Target, antibiotic biosynthesis monooxygenase from Devosia sp.: MKYVIGWLRMKPGRRDDLLARIRPFAAASREEEGVIFFEVNPSDAEADVVTFVECYESEAVHQRHLATPEHDVLLADIALMGIGGRFHHIYPERTDTHDLAF

Starting binder, a nanobody (VHH): EVQLVESGGGLVEAGGSLRLSCVASGLTRFIFEMAWFRQVPGQEREFVSHINTRTGSTYYADSVKGRFTISRDNAKNAMYLQMNELKPDDTAVYYCAAARAPLYDGSVPENYGFWGQGTQVTVSS

Backbone model:
Amino acid sequence: MKYVIGWLRMKPGRRDDLLARIRPFAAASREEEGVIFFEVNPSDAEADVVTFVECYESEAVHQRHLATPEHDVLLADIALMGIGGRFHHIYPERTDTHDLAF
Amino acid sequence: EVQLVESGGGLVEAGGSLRLSCVASGLTRFIFEMAWFRQVPGQEREFVSHINTRTGSTYYADSVKGRFTISRDNAKNAMYLQMNELKPDDTAVYYCAAARAPLYDGSVPENYGFWGQGTQVTVSS
Repeated sequence: MKYVIGWLRMKPGRRDDLLARIRPFAAASREEEGVIFFEVNPSDAEADVVTFVECYESEAVHQRHLATPEHDVLLADIALMGIGGRFHHIYPERTDTHDLAF
Repeated sequence: EVQLVESGGGLVEAGGSLRLSCVASGLTRFIFEMAWFRQVPGQEREFVSHINTRTGSTYYADSVKGRFTISRDNAKNAMYLQMNELKPDDTAVYYCAAARAPLYDGSVPENYGFWGQGTQVTVSS
């Protein structure tokens, strides 16, 4: 199991443009075999920042996702509209899951 | 998209040396790991070596450690494998591979999303 958590800083005024491009990509990513979840949101704290929370069954699943033609289109959009980012690749030795119902 | 082209394969006598090259083209800015694998027909791909393109950190299979050296020229988008003290058991097709993210295990071929077509290395006794 692999988690990816990170952020991208966008050029001023470009965050909503990237979010509009990435929402259909995120929806398609959630349907890929072995993608457990894929979430992209505007940062609550910083106006030009987009946050990512992703989970994959394995490193191989994540790398297959990264190699798709659709991901190359996203990388081109990020290169055009973004200025930088930081991503954490997390390989947990243990994951405990607790569901809440109300 | 990324294309990888290997070169430098050929026939060499046991004990000799050979240098392989892999040139990457296309969207190479987002390649963070590169590797060499080799394959003998009818067998699975065997890990040879990998390099992190940002830190320069290297790793080698035990069978080649001390004889082979991986290196990278970031300006040329090229990776090299210097092979010294070659043995008949080093005979294989050598493949260049690349990944869009740093890998916790760069020895697993399934962790690489881009592959070259391969170059033949033949070591005669």

The site is mostly helical, running from target Glu59 to Ala79, with target His89 on a strand and Tyr91 in a loop. The nanobody meets it through CDR3, CDR1 and its first framework residue. Numbering is sequential along each chain and follows no antibody scheme.

All structures are computed, and so is every verdict on whether binding rises, falls or holds; nothing is measured. Each variant makes one substitution in the incumbent, the best binder so far.

## Variant 1: Asn111Asp

Asn111 in CDR3 rests against target Glu59. Aspartate is predicted to diminish binding, so the starting design stays. The variant cannot be placed reliably on the target. A plausible cause is repulsion between the new carboxylate and that glutamate.

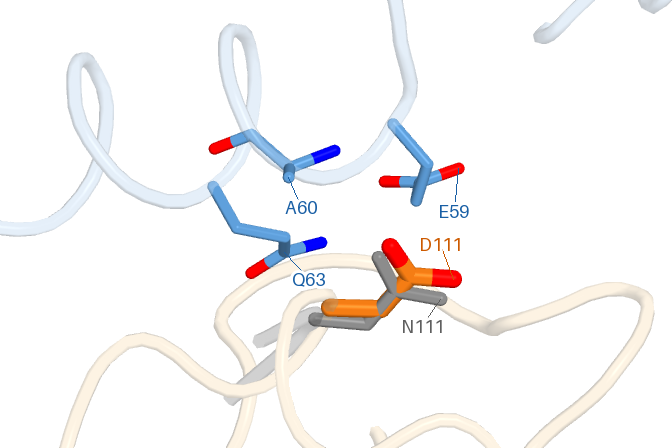
Asn111Asp beside target Glu59, Ala60 and Gln63, with the old side chain gray, the new one orange and target residues blue. These views use one predicted model apiece and draw its polar contacts as dashes; some don't hold up in repeat predictions, and the text doesn't count them.

## Variant 2: Ala101Leu

Ala101 in CDR3 grazes target Gln63, Leu66 and His89. Predicted affinity is far lower with leucine, which is dropped. No dependable binding arrangement emerges, suggesting that the space is too tight for a bulky side chain.

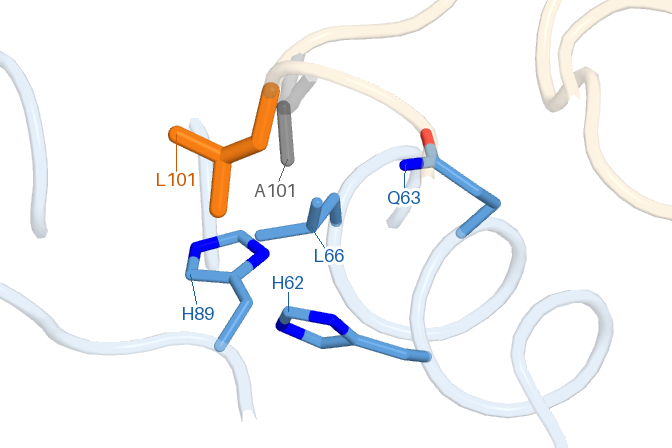
Ala101Leu among target His62, Gln63, Leu66 and His89.

## Variant 3: Tyr104Arg

Tyr104 in CDR3 lies against target Tyr91. Arginine is predicted to boost binding, and this variant becomes the incumbent. Arg104 keeps that contact and adds a backbone hydrogen bond to target Glu59. The same glutamate gains bonds from binder Asn111 and the Asp105 backbone, while the binder's Ala101 backbone bonds to target Gln63. The benefit may come from how the whole loop settles in this design, since no salt bridge to the new arginine appears.

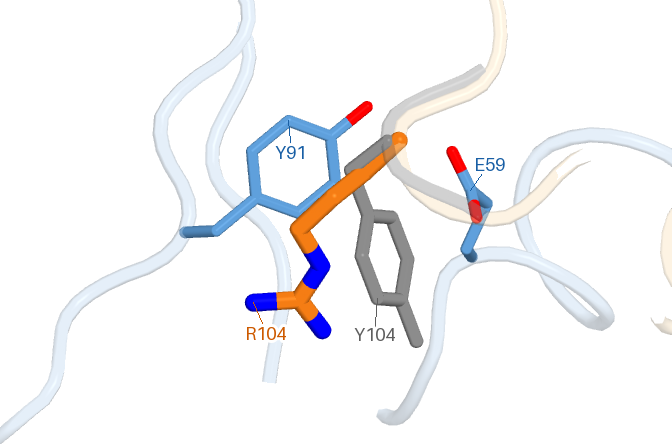
Tyr104Arg with target Glu59 and Tyr91.

## Variant 4: Glu110Asn

Glu110 in CDR3 only brushes target Ala60. With asparagine, predicted affinity is lower and the incumbent stands. The faint contact persists, so the contacts do not explain the loss.

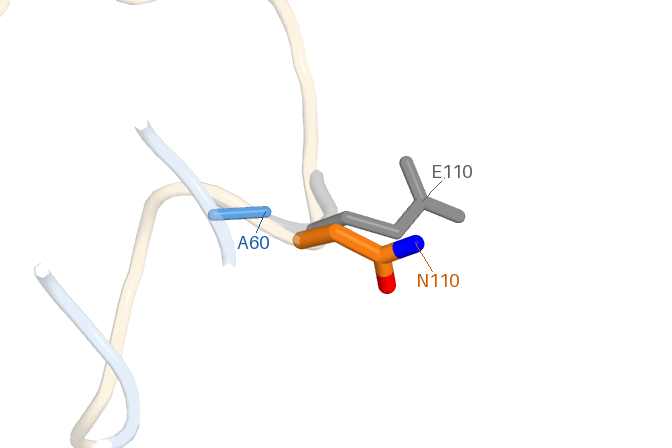
Glu110Asn near target Ala60.

## Variant 5: Asp105Glu

Asp105 in CDR3 has a backbone hydrogen bond to target Glu59. Lengthening the side chain is predicted to diminish binding, and aspartate stays. Glu105 makes no lasting contact, and binder Arg104 and Asn111 also lose their bonds to target Glu59. As the charge is unchanged, the shorter side chain probably helps shape the loop.

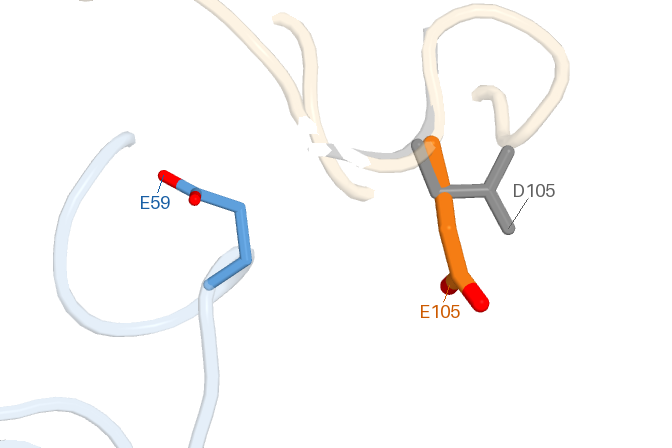
Asp105Glu beside target Glu59.

## Variant 6: Arg104Gln

Arg104 leans on target Tyr91 and bonds through its backbone to target Glu59. Glutamine gives lower predicted affinity and is set aside. It still meets the tyrosine, but the hydrogen bonds gained in variant 3 all disappear. Reaching target Tyr91 is apparently not enough to seat the loop.

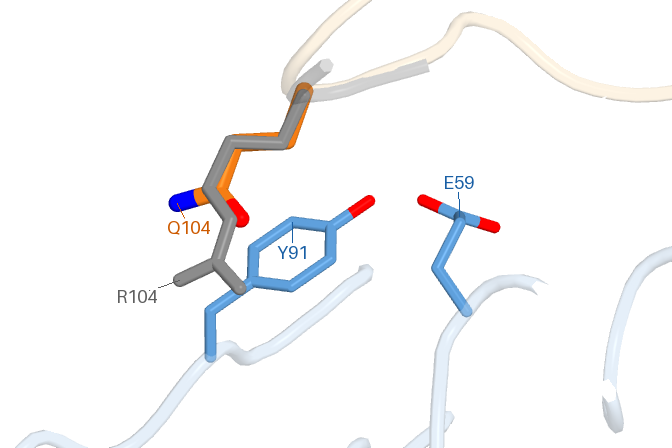
Arg104Gln with target Glu59 and Tyr91.

## Variant 7: Arg54Gln

Arg54 in CDR2 has no persistent contact with the target. Glutamine gives higher predicted affinity and is carried forward alongside Arg104. It makes no lasting contact either, leaving the gain unexplained by the interface.

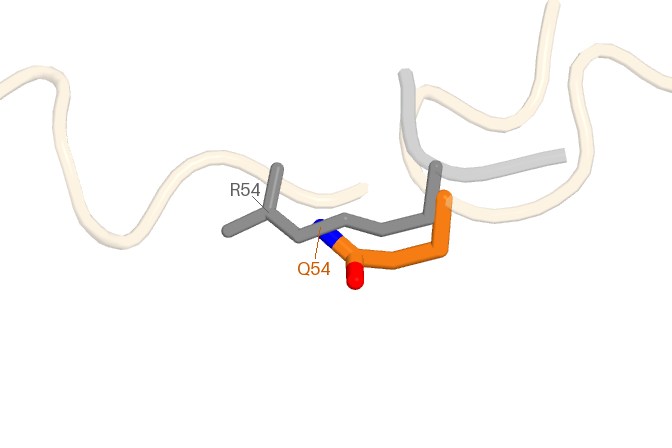
Arg54Gln, with no target residue close enough to draw.

## Variant 8: Leu103Val

Leu103 in CDR3 sits against target Glu59 and Gln63. The substitution is predicted to boost binding, so valine joins the incumbent. Val103 only skims those residues, and binder Arg100 loses its backbone hydrogen bond to target Gln63. Thinner contacts do not account for a gain, though a smaller hydrophobic group may sit more comfortably beside this polar pair.

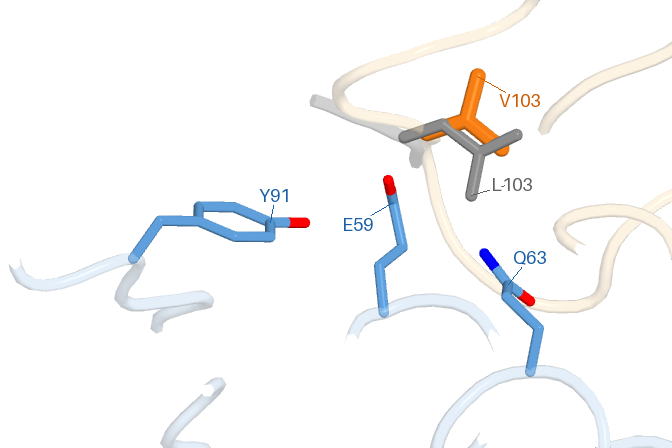
Leu103Val near target Glu59, Gln63 and Tyr91.

## Variant 9: Asn111Tyr

Asn111 now rests on target Glu59 and hydrogen bonds both to it and to the backbone of target Ala60. Predicted affinity is far lower with tyrosine, and the incumbent holds. The ring lies against both residues but bonds to neither, and the backbone bonds from binder Ala101 and Asp105 vanish. It seems that bulk cannot replace a well-placed amide.

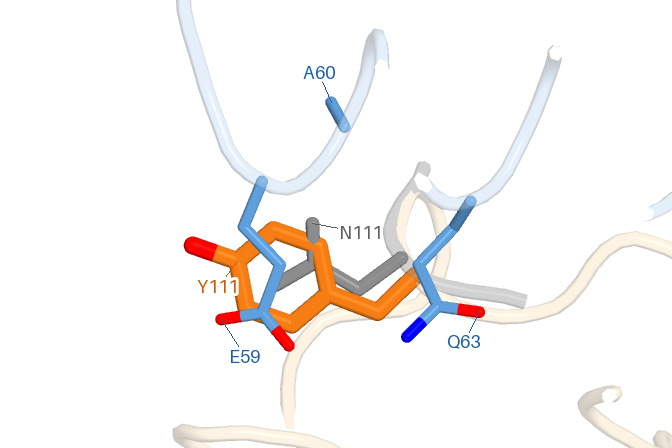
Asn111Tyr beside target Glu59, Ala60 and Gln63.

## Variant 10: Arg100His

Arg100 in CDR3 lies along target Leu66 and Leu75 and forms a salt bridge with target Asp72. Histidine is predicted to diminish binding sharply and is discarded. The modelled placement is too uncertain to assign contacts. Shorter and mostly neutral, histidine likely supplies neither the reach across the leucines nor the charge for the aspartate.

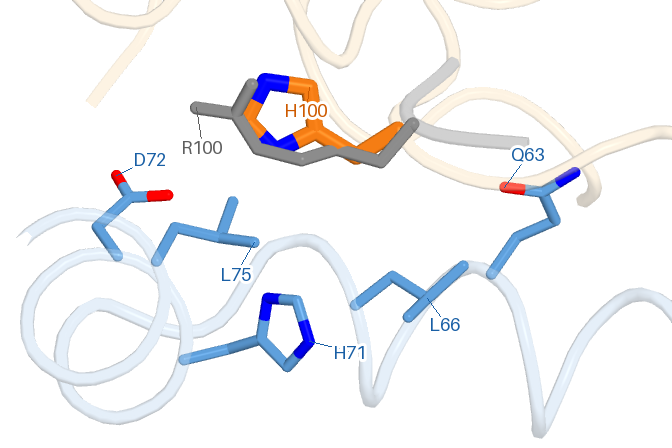
Arg100His laid onto the earlier design's pose, with target Gln63, Leu66, His71, Asp72 and Leu75.

## Variant 11: Asn111Gly

Glycine replaces the Asn111 that bonds to target Glu59 and Ala60. The result is much lower predicted affinity, so asparagine remains. Gly111 scarcely reaches target Glu59 and Gln63. Binder Glu110 settles against target Ala60, but binder Ala101, Arg104 and Asp105 lose their backbone bonds. Together with aspartate and tyrosine, this points to the neutral amide as an anchor for the wider network.

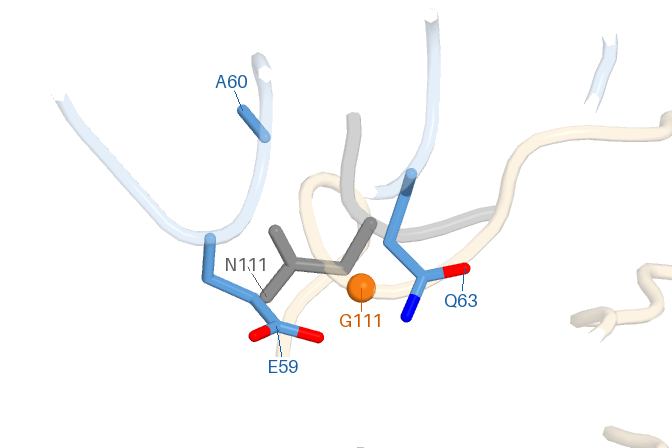
Asn111Gly beside target Glu59, Ala60 and Gln63.

## Variant 12: Arg104Tyr

Arg104, still engaging target Glu59 and Tyr91, reverts to the starting residue. Predicted affinity is about the same, and the incumbent keeps arginine. Tyr104 contacts target Tyr91 and now makes the backbone bond to target Glu59 as well. Arginine's earlier advantage therefore seems to depend on context. Gln54 and Val103 have both arrived since, and their roles in this are not separated.

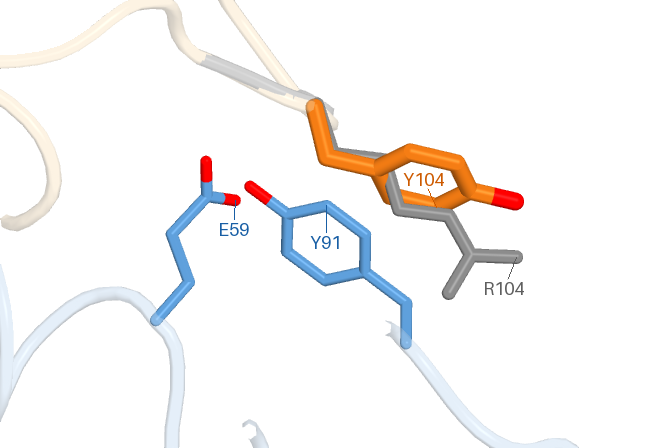
Arg104Tyr with target Glu59 and Tyr91.

## Variant 13: Gly113Asn

Gly113 in CDR3 makes glancing contact with target Ala67. Adding the side chain is predicted to diminish binding, and glycine is retained. Asn113 presses against target Gln63 and Ala67 and hydrogen bonds to the former's backbone. These added contacts do not explain the loss; perhaps the loop needs glycine's backbone freedom.

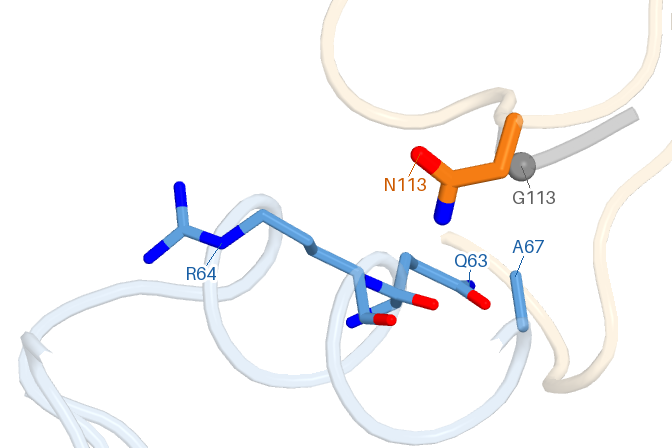
Gly113Asn near target Gln63, Arg64 and Ala67.

## Variant 14: Phe32Tyr

Phe32 in CDR1 has no sustained contact with the target. Tyrosine leaves predicted affinity essentially unchanged and is not adopted. It too stays off the interface, where an extra hydroxyl presumably matters little.

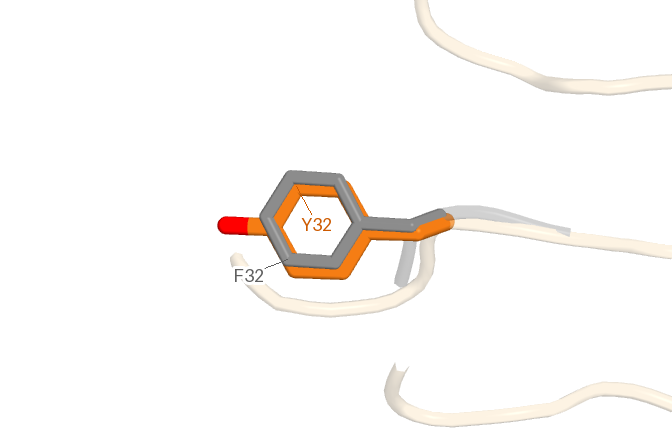
Phe32Tyr, with no target residue close enough to draw.

## Variant 15: Leu27Pro

Leu27 in CDR1 nestles against target Asp72 and Leu75. Predicted affinity is lower for proline, leaving the incumbent in place. Pro27 loses hold of the target, although binder Arg100 regains its backbone bond to target Gln63 and adds a bond to the backbone of target Leu66. These apparently cannot offset the missing leucine or proline's constraint on the loop.

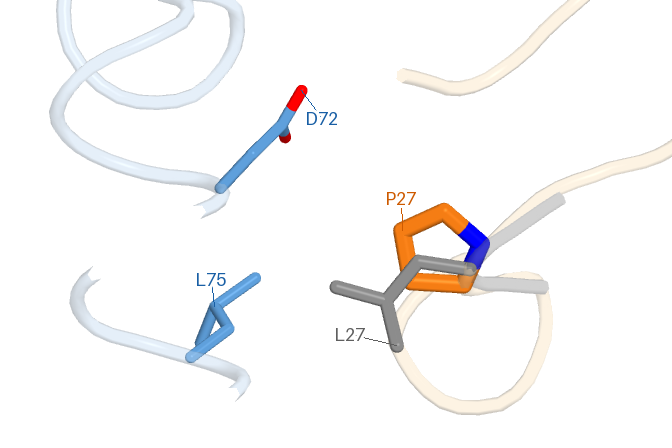
Leu27Pro with target Asp72 and Leu75.

## Variant 16: Ala101Ser

Ala101 bonds through its backbone to target Gln63. Serine is predicted to leave binding about level, so alanine stays. Ser101 also hydrogen bonds to that glutamine. Set beside the leucine result, this suggests that size matters more here than polarity.

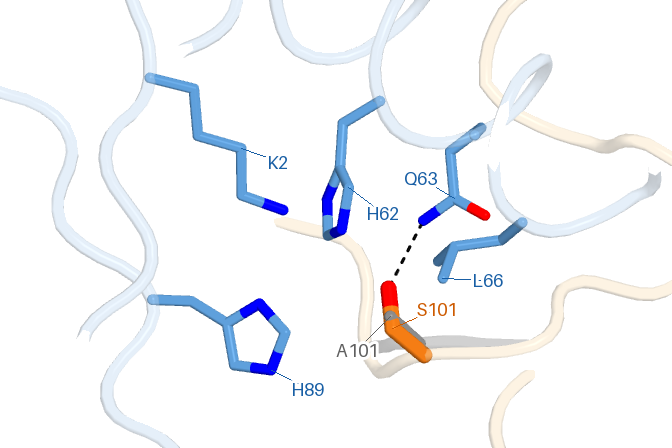
Ala101Ser among target Lys2, His62, Gln63, Leu66 and His89.

## Variant 17: Phe30Leu

Phe30 in CDR1 covers target Leu75 and Ala79. Leucine is predicted to diminish binding and is not kept. Leu30 reaches only target Leu75, and binder Leu27 loses its own contact with that residue. The larger ring probably both spans this hydrophobic patch and positions its neighbour.

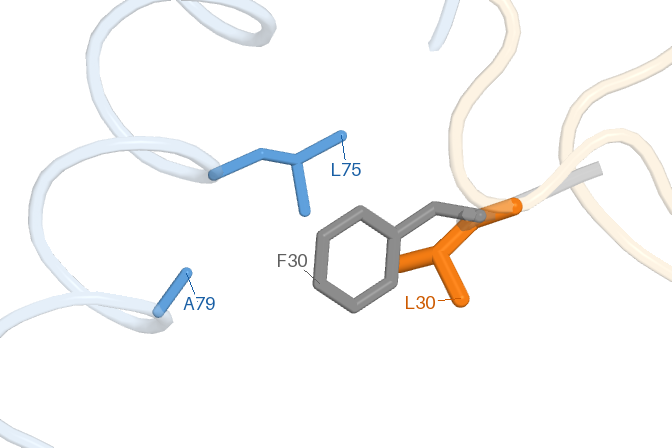
Phe30Leu with target Leu75 and Ala79.

## The final design

The best design carries Arg54Gln, Leu103Val and Tyr104Arg. Its predicted affinity is far higher than the starting design's, and its interface is modelled with confidence.

Final sequence: EVQLVESGGGLVEAGGSLRLSCVASGLTRFIFEMAWFRQVPGQEREFVSHINTQTGSTYYADSVKGRFTISRDNAKNAMYLQMNELKPDDTAVYYCAAARAPVRDGSVPENYGFWGQGTQVTVSS

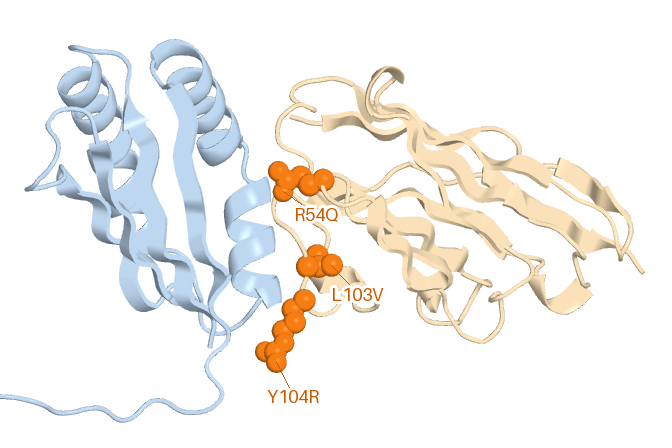
The whole final complex, with the target pale blue, the binder pale orange and the side chains that differ from the start as orange spheres.

## What this target wants

Around target Glu59, Ala60 and Gln63, the predictions favor a CDR3 held by hydrogen bonds from Asn111 and the backbones of binder residues 101, 104 and 105. That means asparagine at 111, aspartate at 105 and a small residue, alanine or serine, at 101. Binder position 104, against target Tyr91, accepts arginine or, in the final background, tyrosine. Binder Gln54, Val103, Glu110 and Gly113 are preferred to the alternatives compared, for reasons the contacts leave open.

Farther along the site, the predictions favor hydrophobic cover with a matched charge. Binder Arg100 spans target Leu66 and Leu75 and pairs with target Asp72, while binder Leu27 and the aromatic Phe30 cover the patch around target Leu75. Binder Phe114 contacts target Ala67 and the binder's Glu1 backbone bonds to target Asp72, though neither is varied.

The predictions argue most strongly against bulk at binder position 101, histidine at 100, and tyrosine or glycine at 111. They also disfavor aspartate at 111, glutamine at 104, glutamate at 105, proline at 27 and leucine at 30. Extra contacts alone are a poor guide to predicted affinity here.